The target is an RTX toxin-activating lysine-acyltransferase from Neisseriaceae.

Target sequence: MMQFEGIDITAPAMFPHDSWNRAETLGAITWLWLRTSPYREAPLSELDKYVLPVLDNGQFALFTEQGRVFGYLSWAAFNQETEAQYLQSDNVLHIPANWQSGNRIWLIDWFAPFGDSLRMKTLARRYLFPRSQAHSLYHKTQHGKPKIMRFTGE

Starting minibinder: NEIKELFDEAMELHREAYELAIKNGNKEAQEEANKYRFRVARIYNAYEMIEDDDDDDDDDDDDDEEYRKQKKEIKEALLEYIRKLKELIKRQ

Predicted structure:
Amino acid sequence: MMQFEGIDITAPAMFPHDSWNRAETLGAITWLWLRTSPYREAPLSELDKYVLPVLDNGQFALFTEQGRVFGYLSWAAFNQETEAQYLQSDNVLHIPANWQSGNRIWLIDWFAPFGDSLRMKTLARRYLFPRSQAHSLYHKTQHGKPKIMRFTGE
Amino acid sequence: NEIKELFDEAMELHREAYELAIKNGNKEAQEEANKYRFRVARIYNAYEMIEDDDDDDDDDDDDDEEYRKQKKEIKEALLEYIRKLKELIKRQ
């Protein structure tokens, strides 16, 4: 894992030389599910669809401060066709290869149950997606242009 | 906050649809309600992720108009899932 500003970030696709533990990471993500109202009551089998493929492709970030997990995000890299399908439903995510169909970054899951969403956004923009543009299901403008999740490098 | 109210309404409807599907042993309805849960959650998380950028600058009129259109799109998406959840309850 890499440490930034006192925060440990596990993100295997971004930091391929760092060691990490799959079972511990799954446990941490599951613990965050229990703390996140929409996900708390989801069937355990949904982890097969939205978490296990992400652990395999490394397209996630787990955020830990002083040994305490506080946040998680995942992303897909879509081509134009898969992006259009994702705008309609989540079914494209059920095929693991679709998470890596192209180069358009889309944020999929975002868990910050303890109020750390701004910290996660800052860290993701600075250290996970430098010089990249990321998208989400809706966009918000800042400065006249859609500021949809364009993460600029430092 | 109308978007938060719509999200809360969608999650209440999801709970009702899901509990009814479990009570009836309707696995297809359980799966459908579950898909809507994740979709609603992802729409709201995207909105929540960028909401803090709204308050740092009050001078930008062009952003207000575009921001209002984006909030309308989010409201329409949440309303669509509210309708889907109501239909799922009715079908059971």
């Amino acid at each position: 894992m890499m440490q930034f500003e006192g925060i440990d970030i596990t993100a295997p696709a971004m930091f391929p030389h760092d060691s990490w533990n799959r079972a511990e990471t799954l446990g941490a993500i599951t613990w965050l599910w229990l703390r996140t109202s929409p996900y708390r009551e989801a069937p355990l089998s949904e982890l097969d669809k939205y978490v296990l493929p992400v652990l395999d492709n490394g397209q996630f970030a787990l955020f830990t401060e002083q040994g305490r997990v506080f946040g998680y995000l995942s992303w897909a890299a879509f081509n134009q066709e898969t992006e259009a399908q994702y705008l309609q439903s989540d079914n494209v995510l059920h095929i693991p290869a679709n998470w890596q169909s192209g180069n358009r970054i889309w944020l999929i899951d975002w868990f910050a149950p303890f109020g750390d969403s701004l910290r996660m956004k800052t860290l993701a923009r600075r250290y996970l997606f430098p010089r990249s543009q990321a998208h989400s299901l809706y966009h918000k403008t800042q400065h006249g242009k859609p500021k949809i999740m364009r993460f600029t490098g430092e | 906050n109308e978007i938060k109210e719509l999200f809360d309404e969608a999650m209440e409807l999801h709970r009702e649809a899901y509990e009814l599907a479990i009570k009836n042993g309707n696995k297809e309805a359980q799966e459908e309600a579950n898909k809507y849960r994740f979709r609603v959650a992802r729409i709201y998380n995207a909105y929540e992720m960028i909401e803090d950028d709204d308050d740092d600058d009050d001078d930008d009129d062009d952003d207000d108009e575009e921001y209002r259109k984006q909030k309308k799109e989010i409201k329409e998406a949440l309303l669509e899932y509210i309708r889907k959840l109501k239909e799922l309850i009715k079908r059971q």

Every structure and outcome here is a prediction, with no affinity measurement behind it.

## Step 1: F7V/A46L

The binder's F7, in helix 1, rests against target P38, while A46, in helix 2, only grazes target S136, L137 and Y138. What does F7V/A46L do?

The modelled interface improves, and this becomes the running best. The pose shifts, V7 stays against P38, and L46 reaches target Y138 and M149. Leucine plausibly fills hydrophobic space that alanine leaves empty, though the two changes are not tested separately.

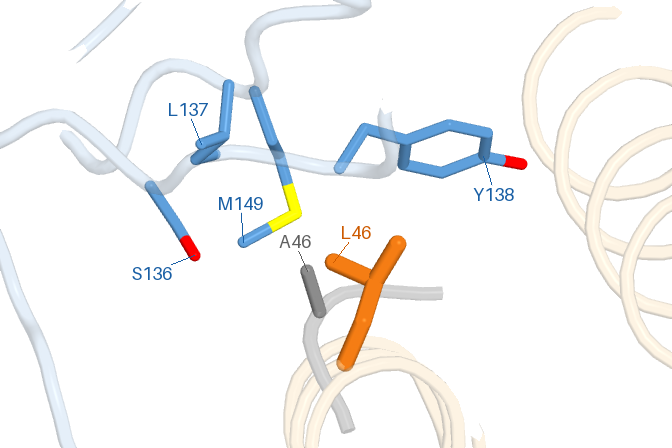
A46L beside target S136, L137, Y138 and M149, with the old side chain gray, the new one orange and target residues blue. Only one of the repeated predictions is pictured each time, with dashes for its possible hydrogen bonds; the description keeps to bonds found in a majority of the models.

## Step 2: L46G/E51N

L46 now lies against target Y138 and M149, and E51, in a binder loop, brushes target K121. How does L46G/E51N fare?

It ranks worse and is set aside. In a shifted pose, G46 scarcely reaches target L137 and N51 has no lasting partner. Glycine removes the hydrophobic side chain and tends to loosen helices, making it the likelier cause.

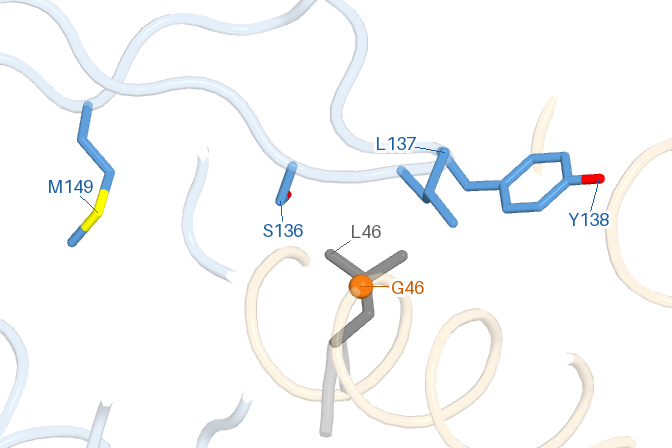
L46G with target S136, L137, Y138 and M149.

## Step 3: R37M/E51M

R37, in helix 2, contacts target P38, E41 and A42, hydrogen-bonds to the P38 backbone and forms a salt bridge with target E46. E51 still brushes target K121. What follows from R37M/E51M?

The calculation strongly disfavors the pair, and the running best stands. The binder can no longer be placed reliably. Methionine cannot supply arginine's polar bonds, which may explain the loss, although E51M could contribute.

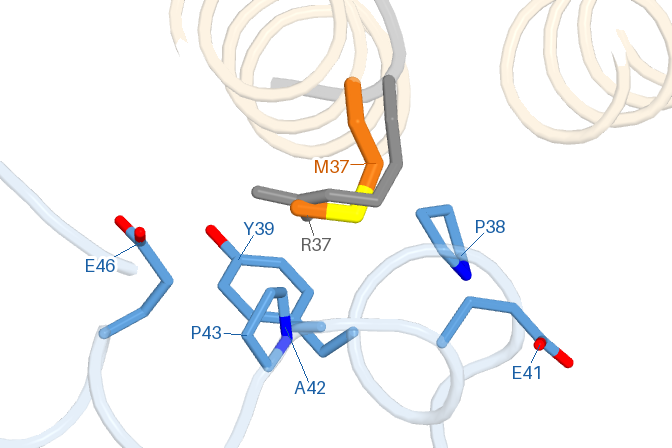
R37M among target P38, Y39, E41, A42, P43 and E46.

## Step 4: R37D/Q70W

Suppose the same arginine changes along with Q70, a helix 3 residue at the fringe of target Y138 and M149. Where does R37D/Q70W rank?

Far worse, so neither change is kept. Again no trustworthy pose emerges. Aspartate would bring negative charge near target E41 and E46, and the loss of R37 in both this step and the last suggests that it matters. The tryptophan's own effect remains unknown.

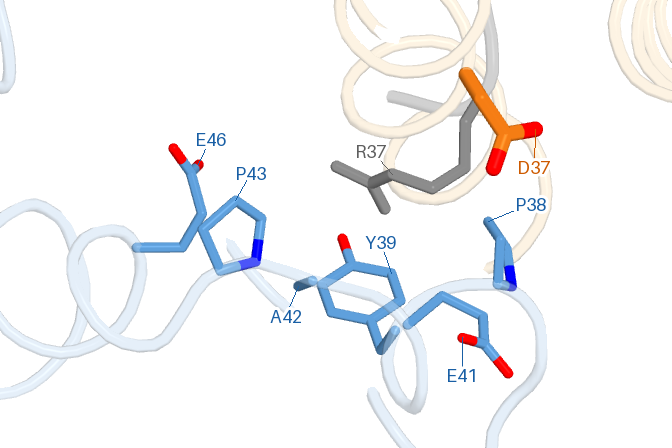
R37D near target P38, E41, A42 and E46.

## Step 5: E73K

E73, in helix 3, leans on target Y138 and pairs with target K147. What happens when E73K reverses its charge?

The modelled interface deteriorates sharply, and E73 stays. The binder adopts a different pose in which K73 holds no steady contact. This change is tested alone, and the likely reason is that attraction to K147 turns into repulsion.

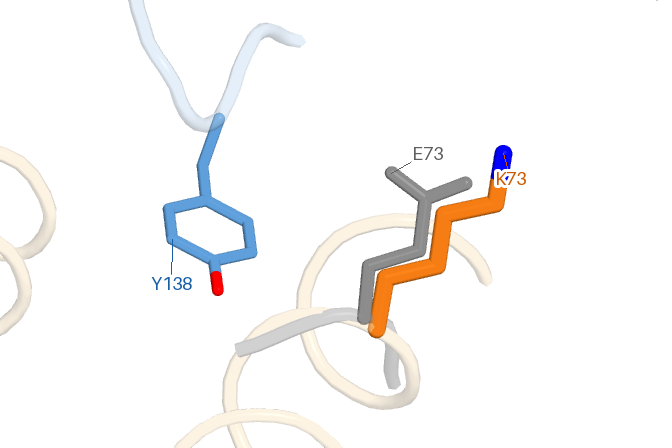
E73K near target Y138, with the old binder laid onto the new pose.

## Step 6: M11E/E48Q

M11, in helix 1, touches target P38 and E41, and the backbone of E48, in helix 2, hydrogen-bonds to target S117. What should we expect of M11E/E48Q?

It ranks far worse and is dropped. E11 keeps the P38 contact and bonds to target S37, but Q48 hardly meets S117. Elsewhere, binder R42 loses its salt bridge to target D109, and binder N34 its bond to target E46. A new acid near E41 may be unwelcome, but either change could be responsible.

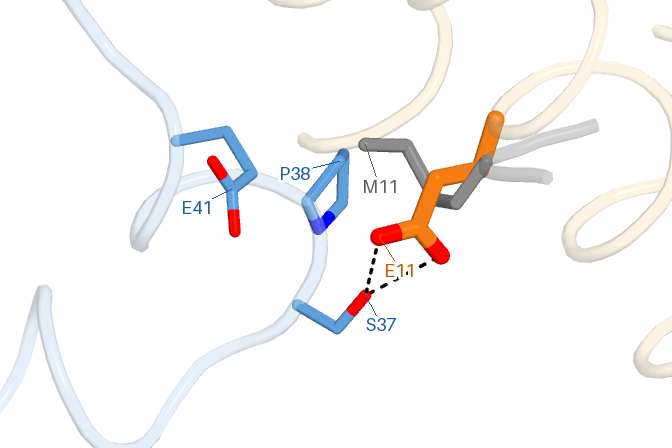
M11E beside target S37, P38 and E41.

## Step 7: Q70F/I74M

In helix 3, Q70 skims target Y138 and M149, and I74 just reaches Y138. Does Q70F/I74M make a difference?

The calculation favors it, and both changes enter the running best. F70 settles against target Y138, K147 and M149, while M74 remains marginal. An aromatic ring seems to suit this patch of tyrosine, methionine and lysine's hydrocarbon chain, though a contribution from M74 cannot be excluded.

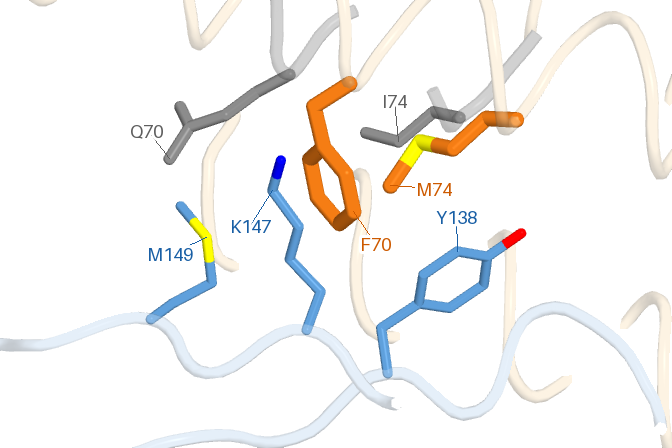
Q70F/I74M with target Y138, K147 and M149.

## Step 8: F38H

F38, in helix 2, sits against target E46 and Y50. What if F38H makes that ring polar?

The ranking is essentially unchanged, so F38 remains. H38 still lies against Y50 and also hydrogen-bonds to it, while binder E48 loses a bond to target S117. The gains and losses may simply cancel.

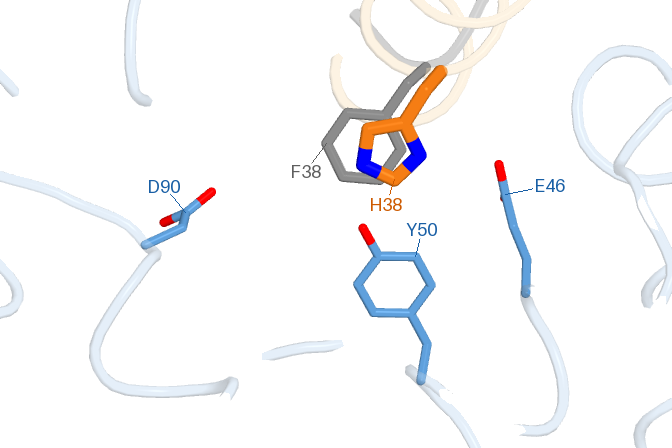
F38H beside target E46, Y50 and D90.

## Step 9: F38V/E51M

With F38 still on target E46 and Y50, and E51 at the edge of target K121, how does F38V/E51M compare?

The modelled interface deteriorates greatly, and the pair is discarded. V38 makes only a glancing contact with E46, and the M51 backbone bonds to K121. Valine may be too short to reach Y50. Yet E51M also features in the large drop at step 3, so the blame is uncertain.

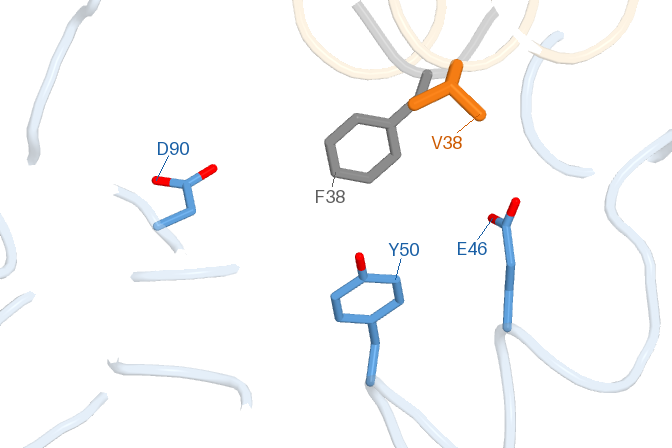
F38V with target E46, Y50 and D90.

## Step 10: A77D

A77, in helix 3, lies just within reach of target Y138 and K140. What comes of adding a charge through A77D?

The design ranks better and becomes the running best. D77 rests on Y138, hydrogen-bonds to it and forms a salt bridge with K140. The gain belongs to this change alone, probably because a short carboxylate complements both the tyrosine and the positive lysine.

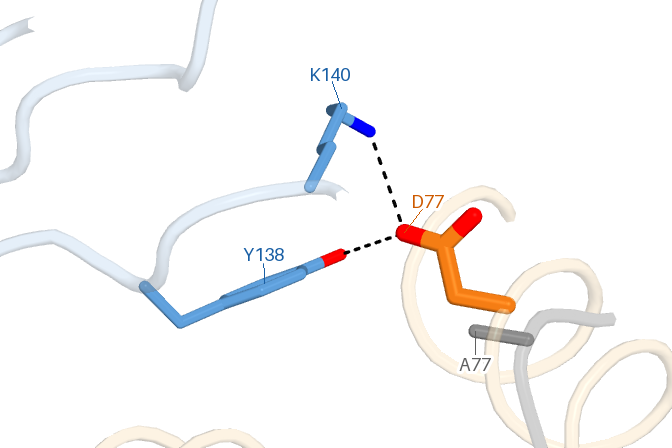
A77D beside target Y138 and K140.

## Step 11: Y67H/E80D

Also in helix 3, Y67 has no regular target partner, whereas E80 hydrogen-bonds to target Q142. How does the calculation treat Y67H/E80D?

It finds little difference, and the running best holds. H67 is likewise unengaged, and D80 touches target T141 instead of bonding to Q142. That bond therefore looks dispensable.

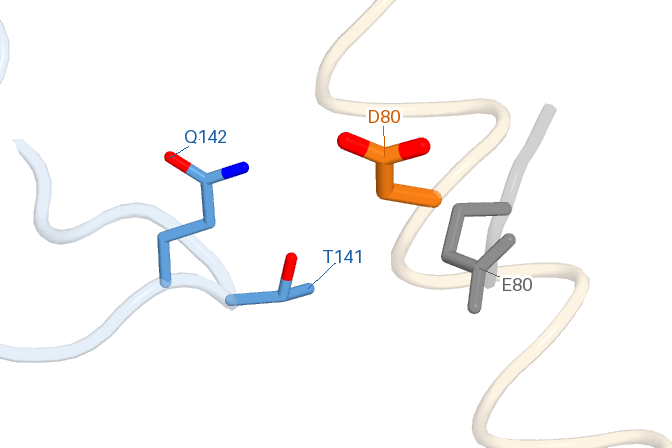
E80D with target T141 and Q142.

## Step 12: V7F/F38I

Binder V7 touches target P38, and binder F38 now meets target E46, Y50 and D90. Where does V7F/F38I leave the design?

About level, and neither change is adopted. F7 makes no steady contact, while I38 retains E46 and Y50. Position 38 apparently needs enough reach more than it needs a ring. The tolerance of F7 also hints that A46L drives the gain in step 1.

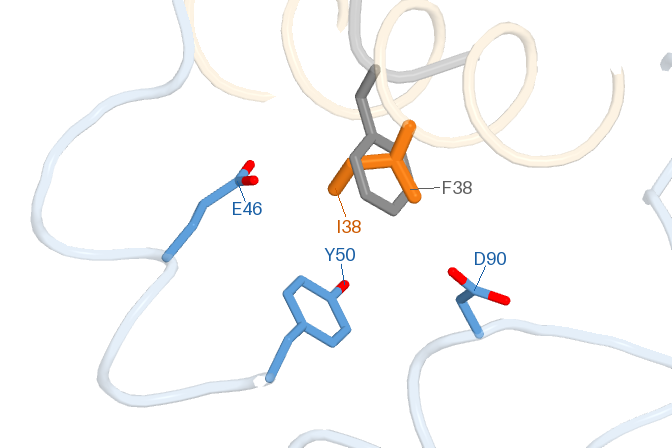
F38I beside target E46, Y50 and D90.

## Step 13: R42M/D77F

R42, in helix 2, hydrogen-bonds to target Y39 and the target I108 backbone, and pairs with target D109. D77 engages target Y138 and K140. What results when R42M/D77F makes both hydrophobic?

The pair is heavily disfavored and is not kept. The prediction offers no dependable pose from which to read contacts. Neither replacement can reproduce the old salt bridges, a plausible cause, but their separate costs are unknown.

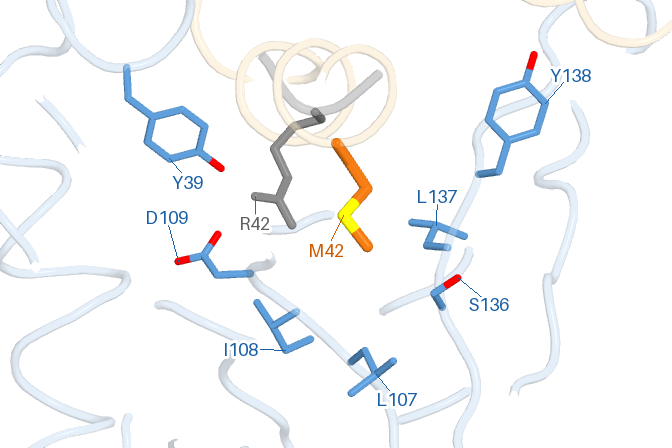
R42M among target residues including Y39, I108, D109 and Y138.

## Step 14: N34I/M49L

In helix 2, N34 touches target P43 and hydrogen-bonds to target E46. M49 nestles among target L107, W110, S136 and F151, its backbone bonded to target K121. What does N34I/M49L bring?

The ranking hardly moves, so N34 and M49 stay. I34 keeps P43 without the E46 bond, and L49 keeps W110, F151 and the backbone bond. Leucine seems to preserve enough of the hydrophobic contact.

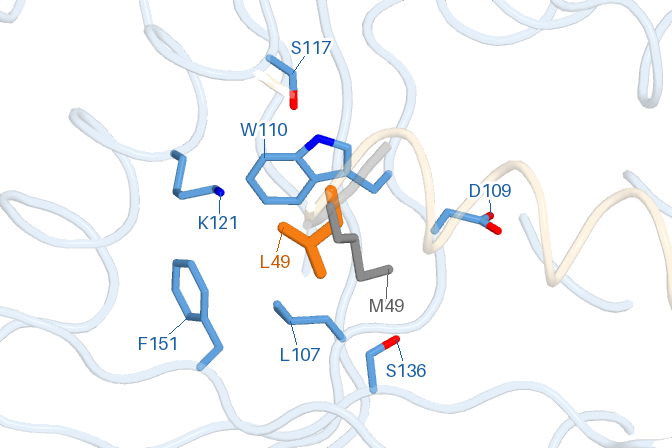
M49L among target residues including L107, W110, K121, S136 and F151.

## Step 15: E48F/M74E

Binder E48 bonds to target S117 through backbone and side chain, and binder M74 now rests on target Y138. How does E48F/M74E turn out?

It ranks far worse, leaving the running best in place. The binder's position is too uncertain for contacts to explain why. Phenylalanine cannot make the side-chain bond, and E74 may crowd negative charge beside binder E73 and D77, but both ideas are conjecture.

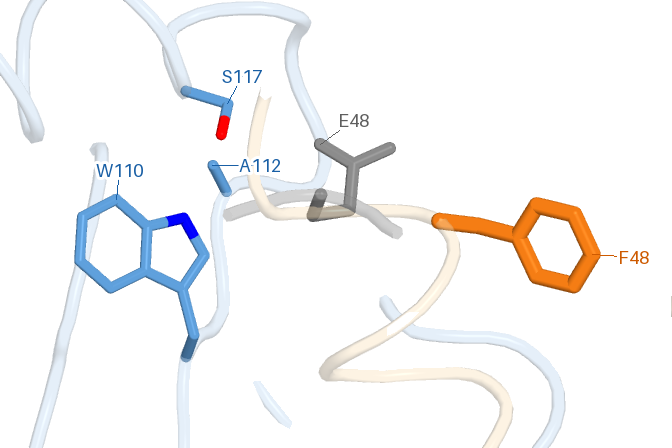
E48F beside target W110, A112 and S117.

## What the target wants

The best design overall carries F7V/A46L/Q70F/I74M/A77D and ranks far better than the start, with a confidently predicted interface.

Final sequence: NEIKELVDEAMELHREAYELAIKNGNKEAQEEANKYRFRVARIYNLYEMIEDDDDDDDDDDDDDEEYRKFKKEMKEDLLEYIRKLKELIKRQ

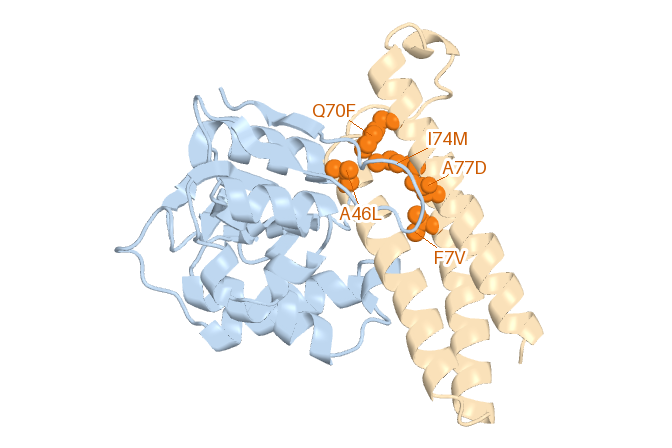
The final complex, with the target pale blue, the binder pale orange and side chains that differ from the start as orange spheres.

Along binder helix 2, the predictions favor arginines at 37 and 42, facing target E46 and D109 and bonding to the target backbone. They also favor hydrophobic side chains further along: leucine at 46 against target Y138 and M149, and methionine or leucine at 49 against target W110 and F151. Binder position 38 accepts phenylalanine, histidine or isoleucine, all of which reach target Y50.

Along helix 3, the favored design surrounds target Y138 with F70, M74 and D77, while acids at 73 and 77 pair with target K147 and K140. These acids have the cleanest support, since each is tested by a lone change. Binder positions 7, 34, 67 and 80 appear more forgiving.

The predictions argue against lysine at 73. With less certainty, because the changes come in pairs, they also discourage removing either arginine, shrinking 46 to glycine or 38 to valine, placing acids at 11 or 74, replacing E48, and putting methionine at 51.